Designing a helical minibinder against a Clostridium GAF domain protein

This site on a GAF domain-containing protein from Clostridium posed a problem of mixed chemistry. Aromatic rings and prolines lay among amides and charged side chains, so a binder had to cover nonpolar surface while leaving polar groups with a partner or with access to water.

Target sequence: MKVFNDLREKLKEIIEIDELAYLTVKDEAEAFAFYKADTELFSLEDWQKFHKVEYPTIIKNIPVLVDLVSNKRYVAVEDVFKLNPPQKEFQVLNIHSIYLLPVIDDDKVVGFVDIAYIGKHYKIDKETLDKIQEIINGCKDEIIKTVKMYNN

Starting binder, 71 residues: SEEIERLEKELYELQEILSRLNKLKMALMRLEKATGGDEEVKKAIKKVKEATEIVWEEFLRVWEELQKAEQ

Modelled complex:
């Protein structure tokens, strides 16, 4: 989990961090909560129950995730109320802005970093998102290795 | 416009309600685990899920009104 803690601290140098998570992707079809720092709003255990039991993260049912997987590029949602259709999971979590940045291995999205802002909007421009993606890409091998270690 | 701003405020308020219902549901799920599956706690969880669906339907109705107003 060190790679995600280090990533979170590095990103704090260039953006505000409210909620940062990592989700693994199986067969480009389903996502699973793997990492989140505990916050007053959500523990990792609560987040995992939300995504596994209450709102299974089935990618074909979530247009922003279909976009992420299909285009293999980050998805920026400055205002979730402008999504058409609205995404129930974002509303239940009180998310106002959300940014999804993929980790790609062998030309497939194997996971993504989820940066969410609860109860407030936060704009991240393209230049900054490009920098964040570069930072994530620099951690790619360690991210994949860490996921494999915990799945054993 | 005033109508657009009012509808946007209603959406934020409905989102906050959805979020509070979710926090309550998660707290009840922790209580269910701690009590070894208490049936009254399970009933309470079901009621919160039902309330969440009612509020979600209202959210969608307001959201559709906002889409129309923005056209």
């Amino acid at each position: 989990m060190k790679v995600f803690n280090d990533l979170r601290e590095k990103l704090k140098e260039i953006i505000e961090i409210d909620e940062l998570a990592y989700l693994t992707v199986k067969d480009e079809a389903e996502a699973f909560a793997f990492y989140k720092a505990d916050t007053e709003l959500f523990s990792l255990e609560d987040w995992q129950k939300f995504h596994k039991v209450e709102y299974p993260t089935i990618i074909k049912n979530i247009p922003v995730l279909v976009d992420l997987v299909s285009n293999k590029r980050y998805v920026a949602v400055e205002d979730v109320f402008k999504l058409n259709p609205p995404q129930k999971e974002f509303q239940v979590l009180n998310i106002h802005s959300i940014y999804l940045l993929p980790v790609i291995d062998d030309d497939k999205v194997v996971g993504f970093v989820d940066i969410a802002y609860i109860g407030k909007h936060y704009k991240i421009d393209k230049e900054t998102l490009d920098k964040i993606q570069e930072i994530i890409n620099g951690c790619k091998d360690e991210i994949i290795k860490t996921v494999k270690m915990y799945n054993n | 416009s005033e109508e657009i701003e009012r509808l946007e405020k209603e959406l934020y308020e409905l989102q906050e309600i959805l979020s509070r219902l979710n926090k309550l549901k998660m707290a009840l799920m922790r209580l269910e685990k701690a009590t070894g599956g208490d049936e009254e706690v399970k009933k309470a969880i079901k009621k919160v899920k039902e309330a969440t669906e009612i509020v979600w339907e209202e959210f969608l109705r307001v959201w559709e009104e906002l889409q129309k107003a923005e056209q």

The binder's first helix ran from target F81 and H96 toward target D46 and E54, while its second lay against the stretch around target P86. A script chose the mutations, and each design was built on and compared with the incumbent, the best design so far. All structures and changes in binding here were predicted by computation, and none was measured. Mutations always refer to binder residues.

Q15L + M29Y came out behind the starting design in the prediction. Binder Q15 had hydrogen-bonded to target Q91, H96 and the backbone of I95, whereas leucine, with no polar group, merely rested against Q91. Binder Y29 added a hydrogen bond to target E54, and binder Y12 lost hold of target H121. The missing bonds at position 15 were a plausible cost, but the mutations were not tested separately.

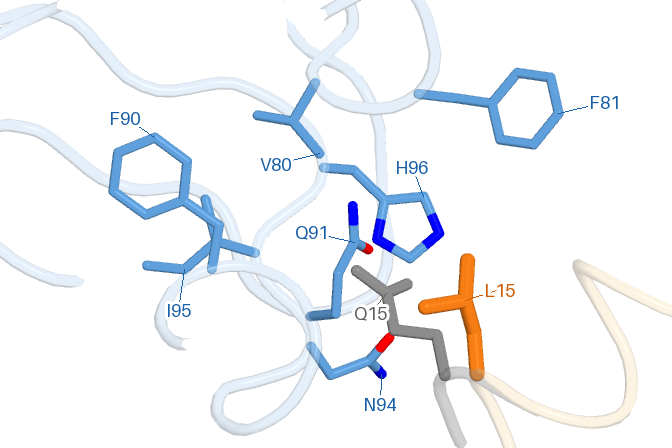
Q15L is shown with the old side chain in gray, the new one in orange and target residues, including Q91, I95 and H96, in blue. Here and below, any dashes link polar atoms that lie close in one sampled model; only those that persist from model to model count as bonds in the text.

W56V also fell behind in the prediction. The tryptophan, on the second helix, had covered target P86, K88 and Q91, and with valine the binder could not be placed reliably. A small branched side chain probably could not span the surface that the broad ring had occupied.

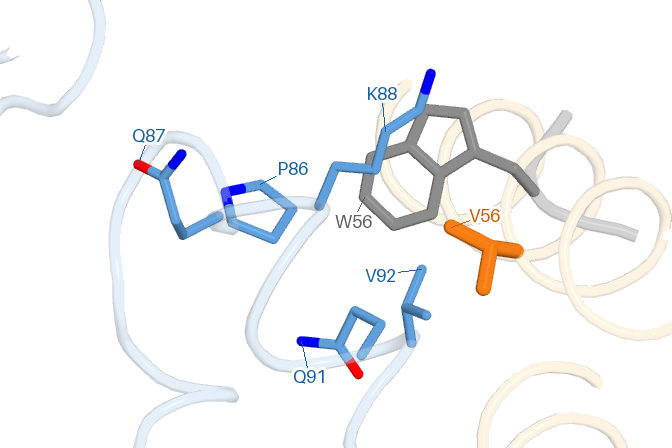
W56V is shown beside target P86, K88 and Q91.

The prediction put L18Y + M26H behind the incumbent. Binder L18 had only grazed target Q91 and V92, while M26 had lain against target D46 and K49. The modelled complex was too uncertain to distinguish crowding by tyrosine from the loss of methionine's flexible, nonpolar surface.

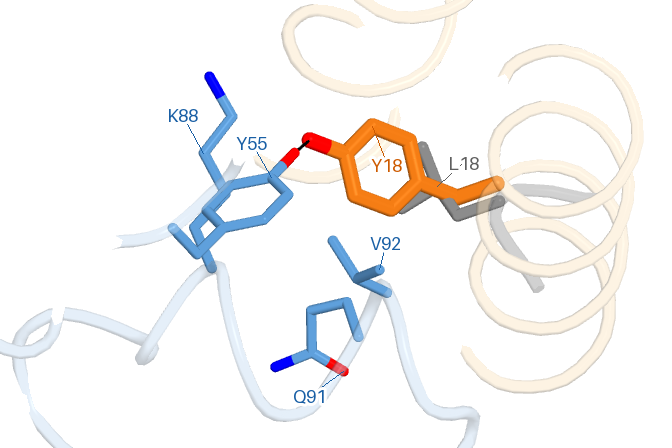
L18Y appears with target Y55, K88, Q91 and V92.

E53K came out about level in the prediction and was not kept. Reversing the charge removed a salt bridge to target K88 and left the new lysine without a lasting partner, while binder M29 slipped off target E54. That salt bridge apparently contributed little, as is common when water competes for both charges.

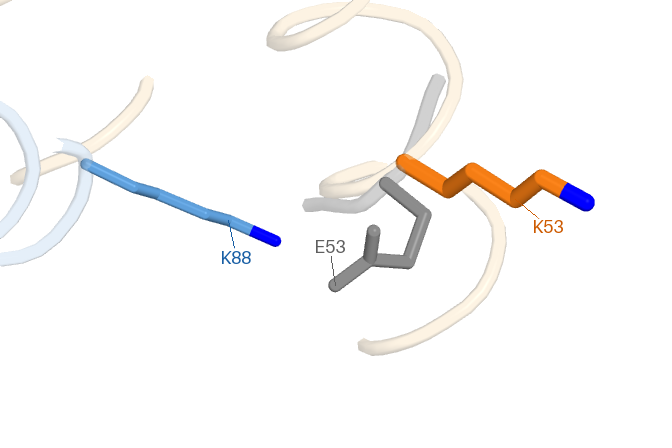
E53K is drawn with target K88.

Y12I came out ahead in the prediction and became the incumbent. On the first helix, tyrosine had touched target F81, H96 and H121, hydrogen-bonding to the last. Isoleucine touched only F81, and binder M29 shifted from target E54 to target K49. A compact nonpolar residue may have suited the F81 ring better, although the contacts alone did not explain the gain.

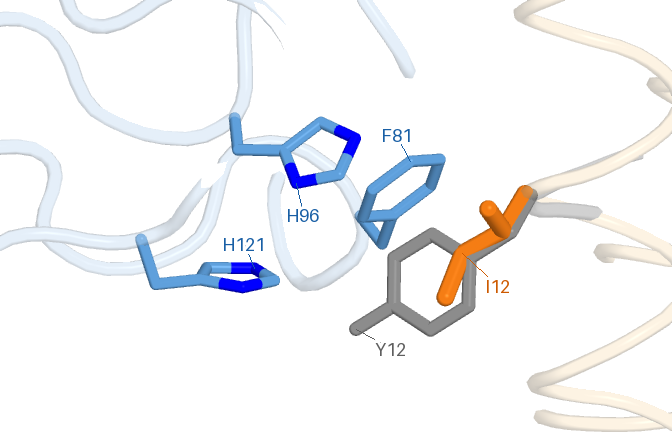
Y12I is shown near target F81, H96 and H121.

With M29V, the prediction was essentially unchanged, and the Y12I design stayed. Methionine had leaned on target K49, which the shorter valine scarcely reached. Elsewhere, binder M26 gained target F42 and L18 lost target V92. The methionine's contact seemed either modest in value or easily offset.

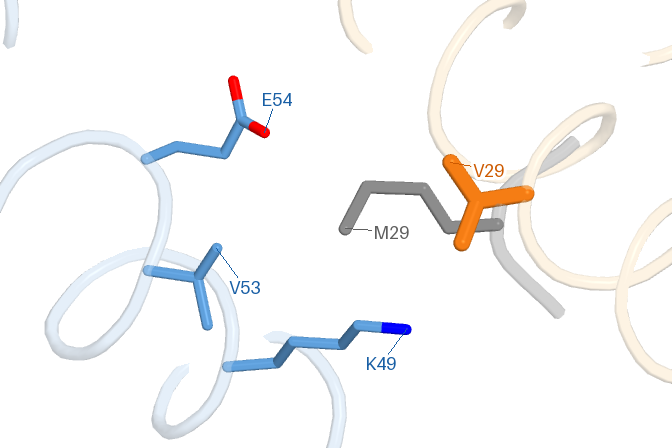
M29V appears beside target K49, V53 and E54.

R30Y finished roughly even with the incumbent in the prediction and was set aside. Arginine's salt bridge to target D46 disappeared, and tyrosine found no consistent contact. The bridge from binder K49 to target E54 went too, again suggesting that some ion pairs were dispensable.

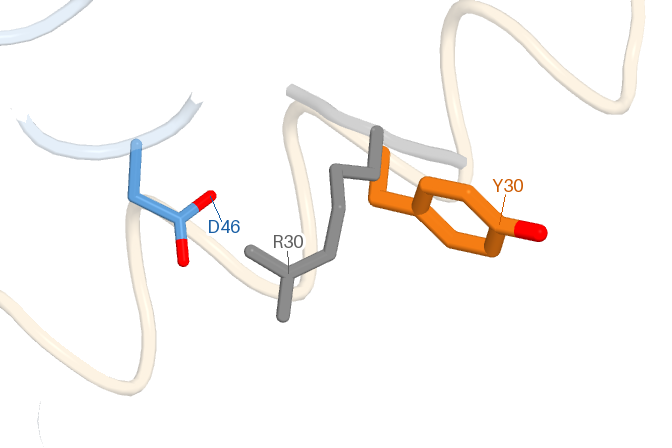
R30Y is drawn with target D46.

Q15L + L18V came out far behind in the prediction. In the incumbent, binder Q15 supplied its hydrogen bonds and L18 sat against target Q91 and V92. The variant had no dependable binding arrangement. Removing polar bonds while shortening a neighbor one turn away may have undermined the whole patch around target Q91, though neither mutation could be blamed alone.

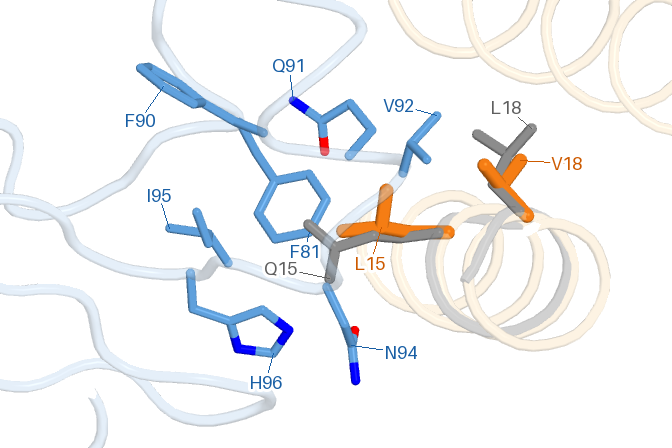
Q15L + L18V is overlaid on the earlier design's pose, with target F81, Q91, V92 and H96.

L18K, on its own, landed far behind in the prediction. Leucine had offered a nonpolar surface to target Q91 and V92, and with lysine the binder's position became uncertain. The likely difficulty was placing a charge against a valine, with the like charge of target K88 nearby.

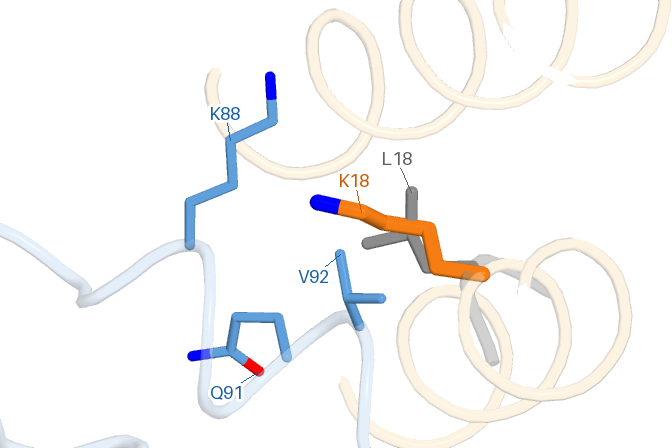
L18K is shown with target K88, Q91 and V92.

S19F made little difference in the prediction and was not carried forward. Serine had touched only target N94, whereas phenylalanine also reached L41, F42, V92 and L93. Binder M29 regained target E54, but binder K49 lost its salt bridge there. The wider contact brought no predicted benefit, for reasons the structure left unclear.

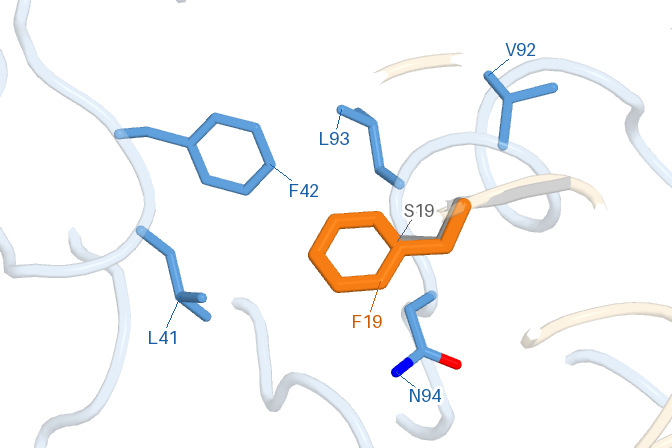
S19F appears among target L41, F42, V92, L93 and N94.

The prediction placed L18M about level with the incumbent, so leucine stayed. Methionine met target Q91 and V92 just as leucine had. Set beside the similarly long but charged lysine, this suggested that nonpolar character mattered more here than exact shape.

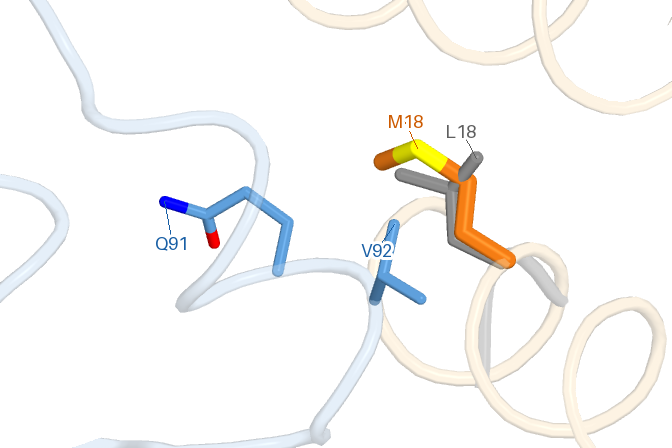
L18M is drawn beside target Q91 and V92.

W63L came out behind in the prediction. Near the end of the second helix, tryptophan had stretched along target N84, P85 and P86 and hydrogen-bonded to the backbone of F81. Leucine retained only P86, and binder F59 lost its own contact with that proline. Proline rings stack well on aromatic faces, which probably made leucine a poor substitute.

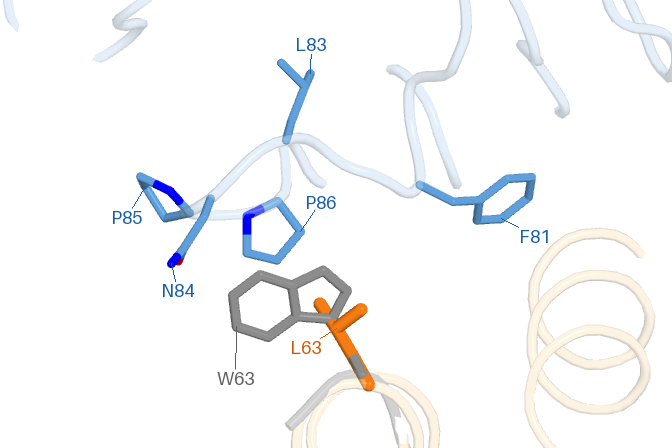
W63L is shown with target F81, N84, P85 and P86.

Q15F + N22M ended far behind in the prediction. Phenylalanine still touched target F81, Q91, N94 and H96 but made none of glutamine's hydrogen bonds. Methionine kept the contacts of binder N22 with target F50 and V92 and added F42 and L93. Meanwhile, binder L11 and I12 both came away from target F81. Unpartnered polar groups and disturbed packing may have outweighed the added surface, with each mutation's share unknown.

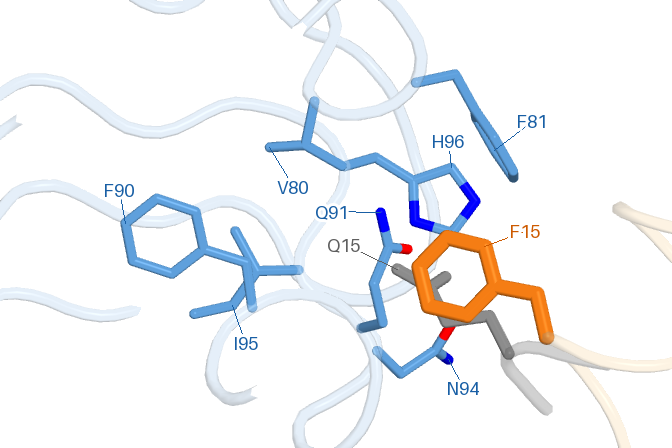
Q15F appears among target F81, Q91, N94 and H96.

Q15R came out far ahead in the prediction and joined Y12I in the incumbent. Arginine lay against target F81, Q91 and H96 and kept a hydrogen bond to H96, giving up those to Q91 and the I95 backbone. Its long chain and flat, charged tip may have suited the neighboring rings while still supplying a hydrogen bond donor. The size of the gain was not evident from the contacts.

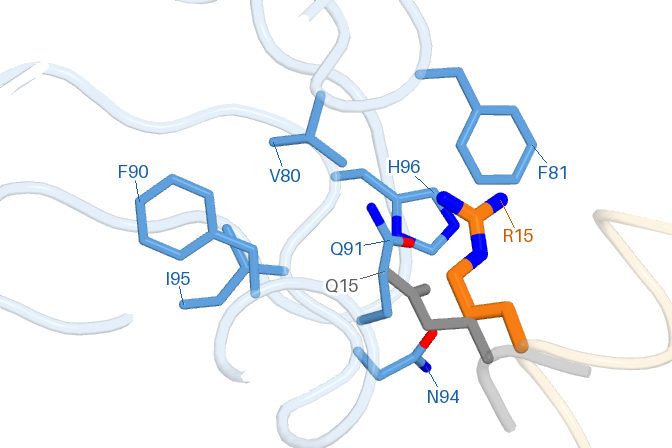
Q15R is shown beside target F81, Q91 and H96.

R15N + W63Y dropped behind this new incumbent in the prediction. Asparagine touched target F81 and bonded to the side chain and backbone of Q91, but lost H96. Tyrosine kept target N84 and P86, gave up P85 and bonded to the backbone of L83. Binder L11 and I12 also lost target F81, and L18 lost target V92, so looser packing along the first helix may have contributed.

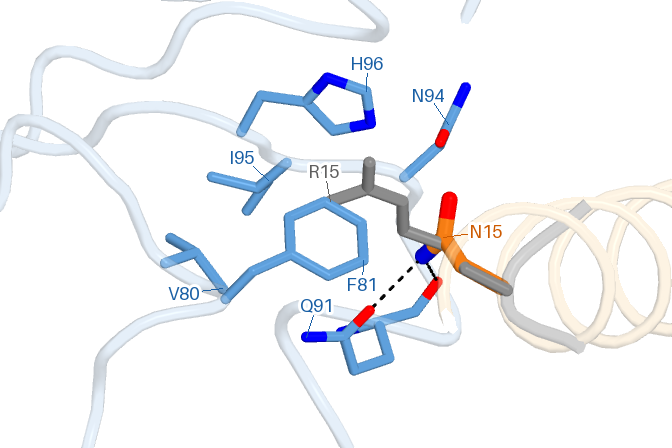
R15N is drawn with target F81, Q91 and H96.

For E53A + F59D, the design came out far behind in the prediction. Binder E53 had paired with target K88, and F59 had nestled against target F81, P86 and Q91. No trustworthy placement emerged for the variant. Since E53K had earlier removed the salt bridge harmlessly, the likelier cause was exchanging a phenyl ring for a small acid in a largely nonpolar setting, although F59D was never tested alone.

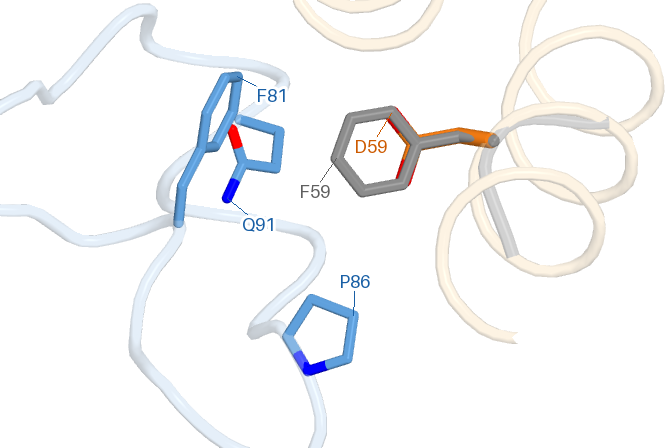
F59D is overlaid on the earlier design's pose, with target F81, P86 and Q91.

W63F roughly tied with the incumbent in the prediction, and tryptophan was retained. By this stage the tryptophan lay along target N84, P85 and P86 without its earlier hydrogen bond. Phenylalanine kept N84 and P86. Together with the leucine result, this suggested that an aromatic face was the useful feature.

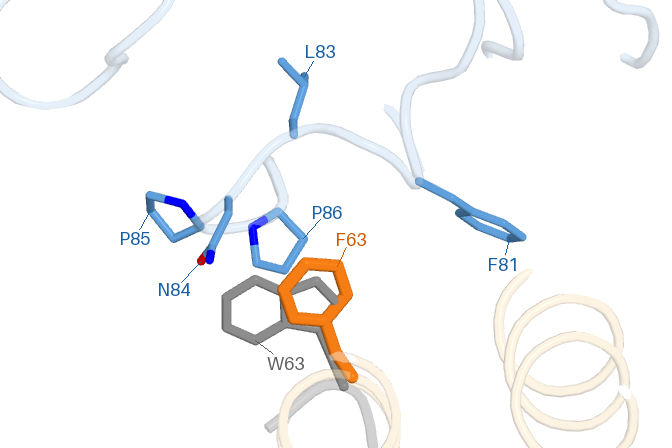
W63F appears beside target N84, P85 and P86.

I12Y, a return to the starting residue, came out behind in the prediction. Both side chains touched only target F81, so the contacts offered no explanation. The preference for isoleucine had nevertheless held with either glutamine or arginine at binder position 15.

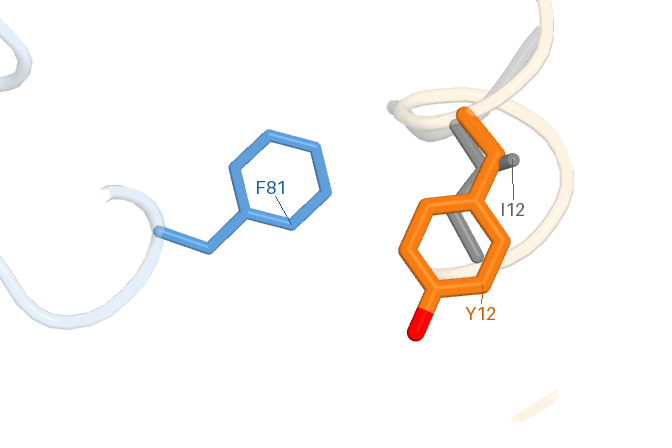
I12Y is shown with target F81.

R15N + M29W came out ahead in the prediction, and both mutations were kept. Asparagine stayed against target F81 and hydrogen-bonded to H96, as arginine had, and also to the side chain and backbone of Q91. Where methionine had reached only target K49, tryptophan spread over target D46, K49, F50 and E54. Binder E8 gained a salt bridge to target K82 and M26 gained target F50, while L18 lost target V92. Because R15N had fallen behind when paired with W63Y, the new tryptophan was a plausible source of the gain, but neither mutation was isolated.

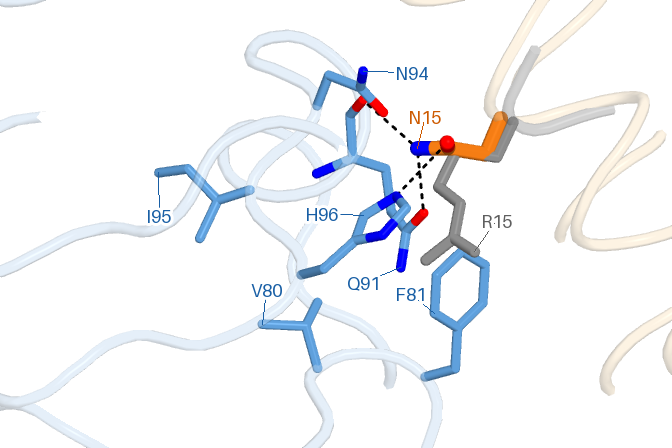
R15N is shown among target F81, Q91, N94 and H96.

That design was the best overall. It differed from the start by Y12I + Q15N + M29W, came out far ahead of it in the prediction, and had a confidently modelled interface.

Final binder: SEEIERLEKELIELNEILSRLNKLKMALWRLEKATGGDEEVKKAIKKVKEATEIVWEEFLRVWEELQKAEQ

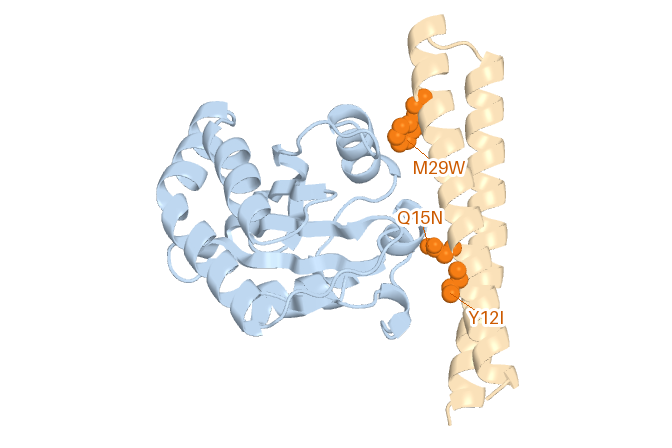
The whole final complex is shown with the target in pale blue, the binder in pale orange and the side chains that differ from the start as orange spheres.

Against this target, the predictions favored an aromatic face on the binder's second helix, with W56, F59 and W63 gathered around target P86 and extending to F81 and Q91. Phenylalanine served about as well at position 63. On the first helix, they favored isoleucine at 12 against target F81, leucine or methionine at 18, and a side chain at 15 able to hydrogen-bond with target H96. Arginine filled that role well, as did asparagine when accompanied by tryptophan at 29, which covered the target helix around F50.

The predictions disfavored smaller aliphatic residues at binder positions 56 and 63, lysine at 18 and tyrosine at 12. Designs with a nonpolar residue at 15 or an acid at 59 also fell behind, though always in combination with another mutation. The salt bridges from binder positions 30 and 53 appeared individually expendable, and extra aromatic surface at 19 brought no predicted gain in binding.